User: The target is a MerR family transcriptional regulator from Actinomycetes, possibly just one domain of it. The site is a mostly helical surface, rich in leucines, with several charged residues and a short loop.

Target sequence: MTTVYALAVPARLSLDRFARQANLHPVMVRRYVALGLLDCSRDAAGELWFSPAAVRRVARVQRLHTDLSLNYTAIGLVMDLLDRVDELESALRRSQARGHEPADPEVPGSAA

Starting 66-residue minibinder: MPSEEDEDELERIGRRQNEAALEAYRTYDEAVKNGSLSPEEALEVIRESLSKIFKNPSVLRRFLRS

Modelled complex:
């Protein structure tokens, strides 16, 4: 009874399914990949596969483009900074967990 | 009705935002390359850089949380 996760959330999405979930035309999905805004993997047949988590990345790209009038080069730089924040916050949580003194910084409200 | 003046203003805003994003990234990249920043120091640099781009803290918070 432990295989439920394979039925509930696919590990990777095809181009067409990803494009529908991200509400982005498949041509633009390919362009985001070419611009380095979106990572994917390619199988032996040449098909592209996307992480479900990347749907959120597409939404961020679209909002940065629309809300801040950034071109795609600048969006890539901002996305790198946002990724770095996530990496650093995760590293801090792991370091504090190893010390067995998970401090107040882990409180969700303090992340602001 | 967007006039030519409105379109020029939108382009000017976009150029300023693009320049701010580039400057913010370069500042962060140089700080990381030139020094061994602790994770806390790196976060502080990144947050300061992002604040120059987003200007509104509540908007930035949305991007960091989602």
């Amino acid at each position: 009874m432990t295989t439920v996760y394979a039925l509930a959330v696919p590990a990777r999405l095809s181009l067409d399914r990803f494009a529908r979930q991200a509400n982005l035309h498949p041509v633009m999905v390919r362009r985001y990949v070419a611009l380095g805004l979106l990572d994917c993997s390619r199988d032996a047949a040449g098909e592209l596969w996307f992480s479900p988590a990347a749907v959120r990345r597409v939404a961020r790209v679209q909002r940065l483009h629309t809300d801040l009038s950034l071109n795609y080069t600048a969006i890539g730089l901002v996305m790198d900074l946002l990724d770095r924040v996530d990496e650093l916050e995760s590293a801090l949580r792991r370091s504090q967990a190893r010390g067995h003194e998970p401090a107040d910084p882990e409180v969700p409200g303090s992340a602001a | 009705m967007p006039s030519e003046e409105d379109e020029d203003e939108l382009e000017r805003i976009g150029r300023r935002q693009n320049e701010a994003a580039l400057e913010a990234y370069r500042t962060y990249d140089e700080a990381v390359k030139n020094g061994s920043l602790s994770p806390e120091e790196a976060l502080e640099v990144i947050r300061e850089s992002l604040s120059k781009i987003f200007k509104n803290p509540s908007v930035l918070r949305r991007f960091l949380r989602s």

Reply: All structures and binding effects here are computed, not measured. Each mutant is made from and compared with the template, the best design so far. Edited positions always belong to the binder, and the residues they contact to the target.

User: What does Y25H+E40A do?

Reply: Y25, in binder helix 1, rests against target L77, D80 and L81, and E40, in helix 2, against L92. The mutant scores level with the template, which stays. Histidine keeps all three partners, while alanine only grazes L92, suggesting that this contact matters little.

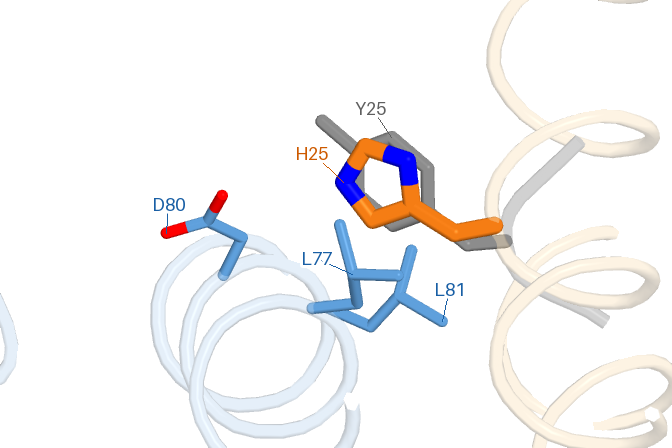
Y25H beside target L77, D80 and L81, with the old side chain gray, the new one orange and target residues blue. In every panel, a dashed line is a polar contact in that particular model; only those that persist from model to model count as bonds in the text.

User: And Q17I+Y25W+L64M?

Reply: Q17, in helix 1, brushes target L68 and L70, Y25 covers L77, D80 and L81, and binder L64, in helix 3, meets L82 and V85. This scores far below the template, with no reliable placement on the target. Tryptophan may be too bulky, but its effect is not isolated.

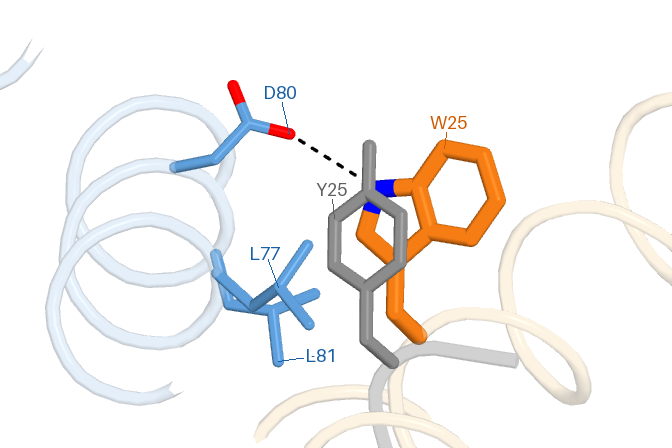
Y25W with target L77, D80 and L81.

User: What about Y25H+L43M+R61L?

Reply: Alongside Y25, this changes L43, which lies in helix 2 against target V85, L88 and E89, and R61, in helix 3, which has no lasting contact. Predicted binding is essentially unchanged, so the template stays. Methionine, also hydrophobic, keeps leucine's partners. H25 loses D80, and binder L64 loses L82.

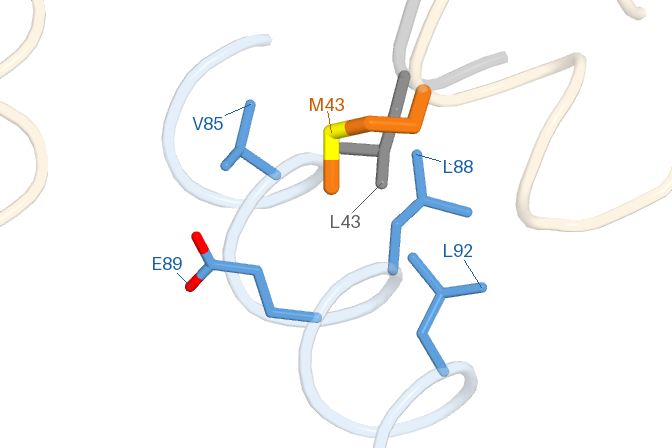
L43M with target V85, L88, E89 and L92.

User: How does P39E+R47I fare?

Reply: In helix 2, P39 touches target L92 and R47 forms a salt bridge with E89. The mutant is predicted to bind better and becomes the template. E39 reaches L88 and L92, and I47 settles on V85. Binder L64 gains a backbone hydrogen bond to R60, while binder F54 loses V78. Added nonpolar contact may outweigh the lost salt bridge.

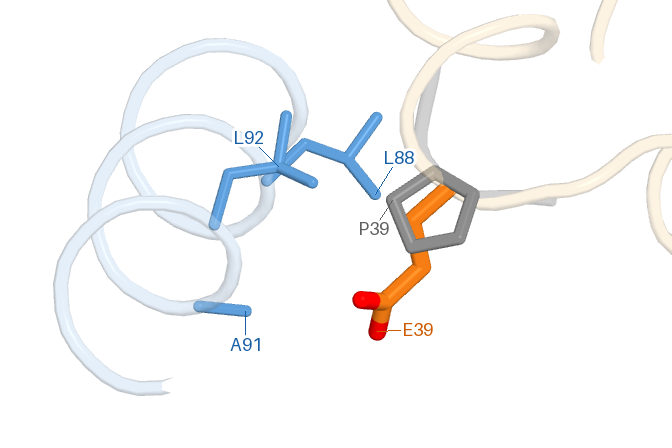
P39E with target L88, A91 and L92.

User: What happens with L43D+I46R?

Reply: L43 contacts target V85, L88 and E89, and its helix 2 neighbour I46 contacts L81, R84 and V85. The pair is predicted to weaken binding greatly, and no dependable complex emerges. Burying charges against leucine and valine is probably too costly.

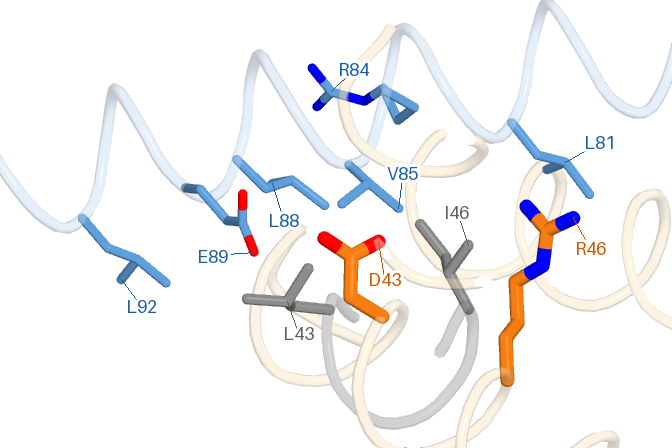
L43D+I46R laid onto the earlier design's pose, with target L81, R84, V85, L88, E89 and L92.

User: And G14Q+A24F+I53F?

Reply: All three make only glancing contacts: G14 and A24, in helix 1, with target S69 and L81 respectively, and I53, in helix 2, with L68 and V78. The mutant scores far below the template, and its position is uncertain. Every edit adds bulk, so crowding is plausible.

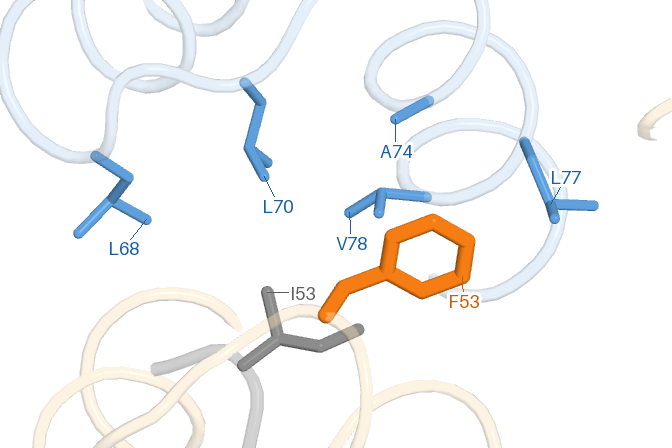
I53F with target L68, L70, A74, L77 and V78.

User: What does L22F+F63S+S66G do?

Reply: L22, in helix 1, touches target L77. F63, in helix 3, nestles among target R60, R63, L64 and L82, and the terminal S66 hydrogen-bonds to R56 and R63. This mutant is predicted to bind worse. F22 keeps L77, but S63 offers only a backbone hydrogen bond to R60, and G66 scarcely reaches R56. Losing the ring's packing and the terminal bonds could both contribute.

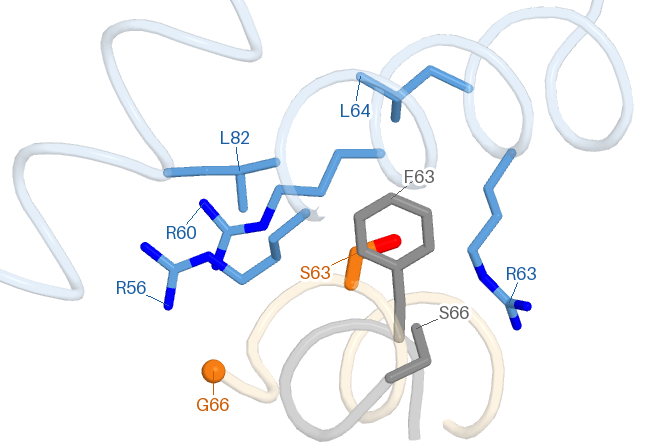
F63S+S66G with target R56, R60, R63, L64 and L82.

User: How about L43F+E44Y+S66N?

Reply: L43 lies on target V85, L88 and E89, neighbouring E44 has no stable partner, and S66 bonds to R56 and R63. The result scores far below the template. F43 keeps the same partners and Y44 finds none. N66 makes a backbone hydrogen bond to R60 instead, while binder L64 loses its own. These modest shifts do not explain so large a drop.

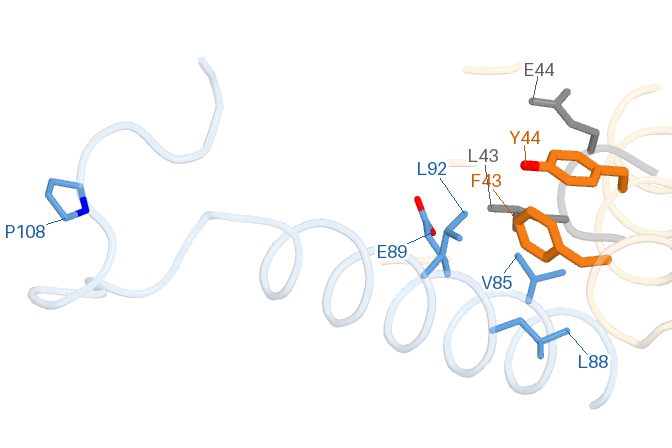
L43F+E44Y with target V85, L88, E89, L92 and P108.

User: And Y25W+A42N+F54H?

Reply: Y25 covers target L77, D80 and L81. In helix 2, A42 touches L88, and F54 touches target L64 and L68. Binding is predicted to be much worse, with no trustworthy arrangement. Tryptophan is again a suspect, but so are the more polar side chains facing leucines.

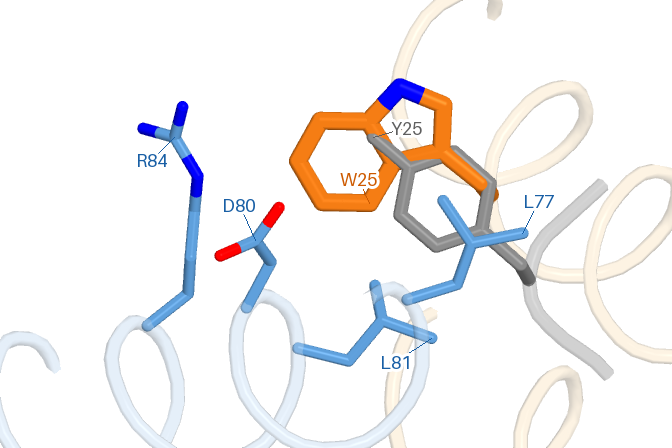
Y25W with target L77, D80, L81 and R84.

User: What comes of A21G+E44Y+F63W?

Reply: A21, in helix 1, sits on target A74, E44 has no steady partner, and F63 meets target R60, R63, L64 and L82. The mutant scores below the template. G21 loses A74, and Y44 adds no contact. W63 keeps both arginines, with a backbone bond to R60, but loses both leucines. Reduced hydrophobic packing is the likely cost.

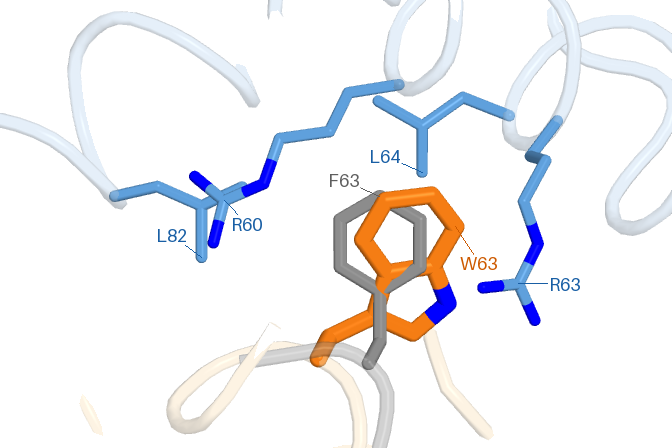
F63W with target R60, R63, L64 and L82.

User: What about A24P+F54R?

Reply: A24 skims target L81, and F54 leans on target L64 and L68. These edits are predicted to weaken binding sharply, leaving no credible placement. Proline may disrupt helix 1, and arginine brings charge to a nonpolar patch. Either could be enough.

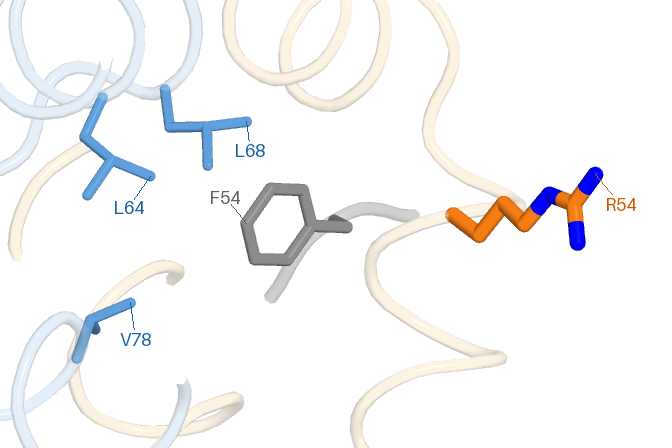
F54R laid onto the earlier design's pose, with target L64, L68 and V78.

User: And A24L+I53Y?

Reply: A24 lightly touches target L81, as I53 does L68 and V78. This scores far below the template and cannot be placed reliably. As with the phenylalanines at these positions, light contact may not mean spare room, though the two edits are not separated.

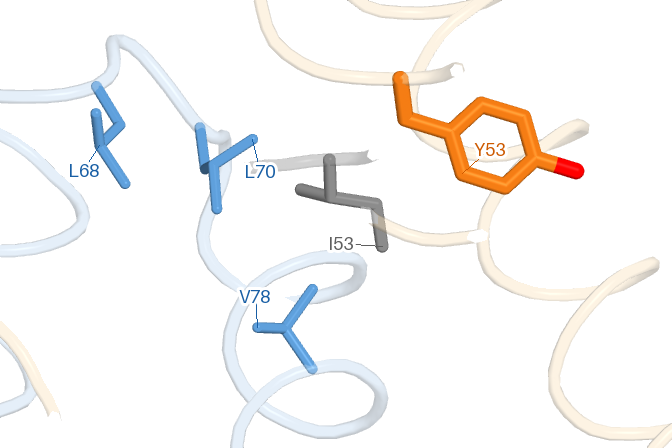
I53Y with target L68, L70 and V78.

User: How does A21Y+A42M do?

Reply: The alanines touch target A74 and L88 respectively. The mutant is predicted to bind far worse. M42 keeps L88, but Y21 meets L77 instead of A74, and binder N18 loses its packing and hydrogen bond with N71. Binder I53 and F54 gain V78, yet the large ring may push helix 1 off the target's loop.

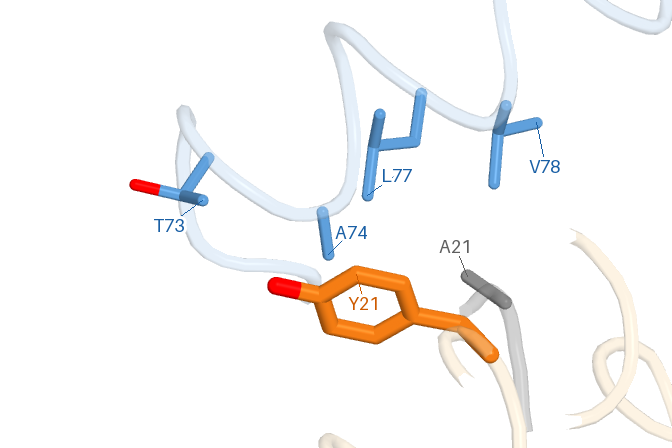
A21Y with target T73, A74, L77 and V78.

User: What does Q17M+N18A+Y25G do?

Reply: Q17 grazes target L68 and L70. N18 touches N71 and A74 and hydrogen-bonds to the N71 backbone, while Y25 covers L77, D80 and L81. The mutant scores far below the template, without a convincing complex. Helix 1 probably loses much of its grip, and glycine may also destabilize it.

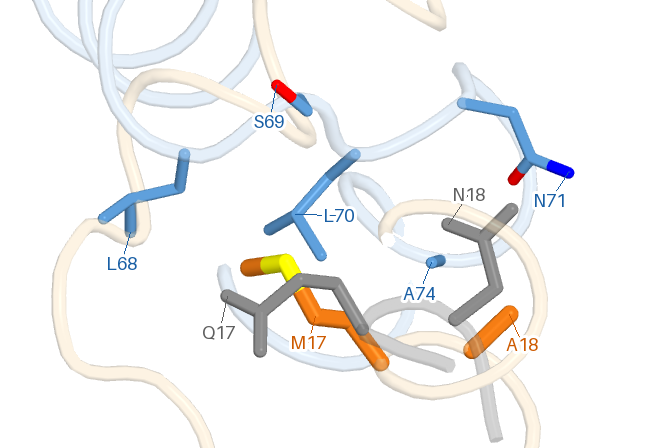
Q17M+N18A laid onto the earlier design's pose, with target L68, S69, L70, N71 and A74.

User: And Y25H+R26A+A42Q?

Reply: Y25 lies on target L77, D80 and L81, adjacent R26 has no lasting contact, and A42 touches L88. The edits are predicted to strengthen binding, and all three enter the template. H25 keeps both leucines and hydrogen-bonds to D80, while Q42 keeps L88 and hydrogen-bonds to R84. Polar partners for these charged residues plausibly help. Earlier Y25H mutants score level, so histidine alone may not be responsible.

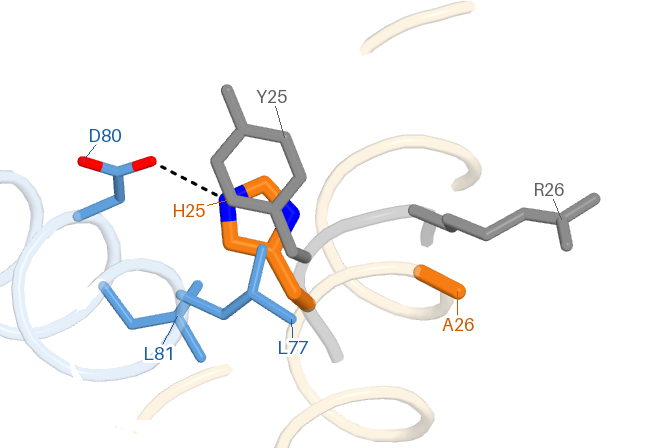
Y25H+R26A with target L77, D80 and L81.

User: What about I53V+F63Y?

Reply: I53 brushes target L68 and V78, and F63 sits among target R60, R63, L64 and L82. This scores below the template. V53 touches L70. Y63 gains hydrogen bonds to R60, D67 and the R63 backbone but loses L82, and binder S66 loses its bond to R63. The new bonds apparently do not repay these losses, though valine may share the blame.

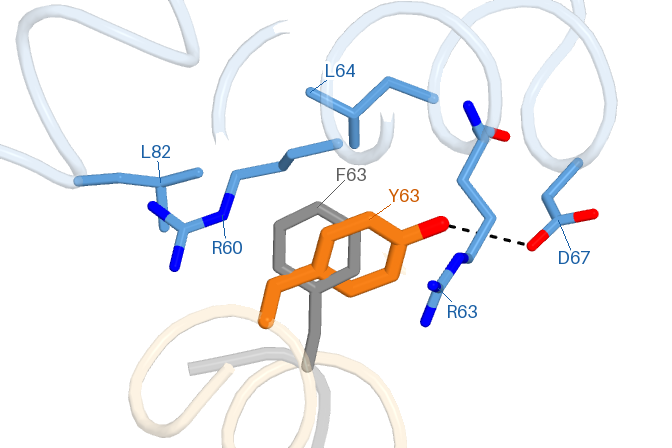
F63Y with target R60, R63, L64, D67 and L82.

User: How does G14S+E23R+V59L fare?

Reply: G14 just reaches target S69, while E23, in helix 1, and V59, in helix 3, have no steady partners. The mutant scores above the template and replaces it. S14 hydrogen-bonds to the S69 backbone, and the other two still make no stable contact. That bond may secure helix 1 against the loop, although indirect effects of the other edits remain possible.

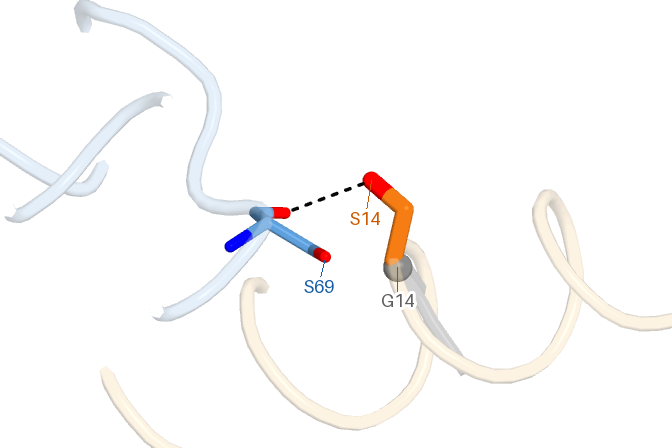
G14S with target S69.

User: Which design is best overall?

Reply: The one carrying G14S+E23R+Y25H+R26A+P39E+A42Q+R47I+V59L. It is predicted to bind far better than the start, with a confidently modelled interface.

Final sequence: MPSEEDEDELERISRRQNEAALRAHATYDEAVKNGSLSEEEQLEVIIESLSKIFKNPSLLRRFLRS

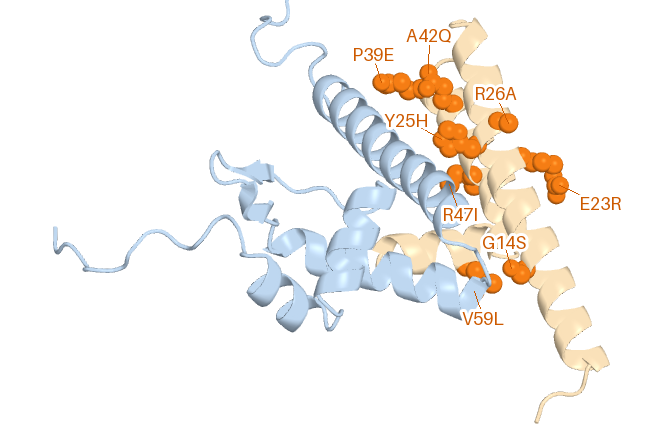
The final complex, with the target pale blue, the binder pale orange and side chains that differ from the start as orange spheres.

User: What does this target want from a binder?

Reply: The predictions favor a hydrophobic centre: binder L43, I46, I47 and L50 along target L81, V85 and L88, with L22 on L77 and F54 on target L64 and L68. They prefer phenylalanine at binder position 63, where every replacement loses L82.

Around that centre, they favor hydrogen bonds: binder S14, Q17 and N18 to the backbone of target S69, L68 and N71, Y28 and Q42 to R84, and binder L64 and S66 to R60. Position 25 accepts histidine or tyrosine over L77 and L81, though the H25 bond to D80 is absent from the final model. Alanine suits position 21.

The predictions disfavor aspartate at 43, arginine at 46 or 54, bulk at 21 or 24, aromatics at 53, tryptophan at 25, and new proline or glycine in helix 1. Every mutant combines edits, so these preferences for single positions remain inferences.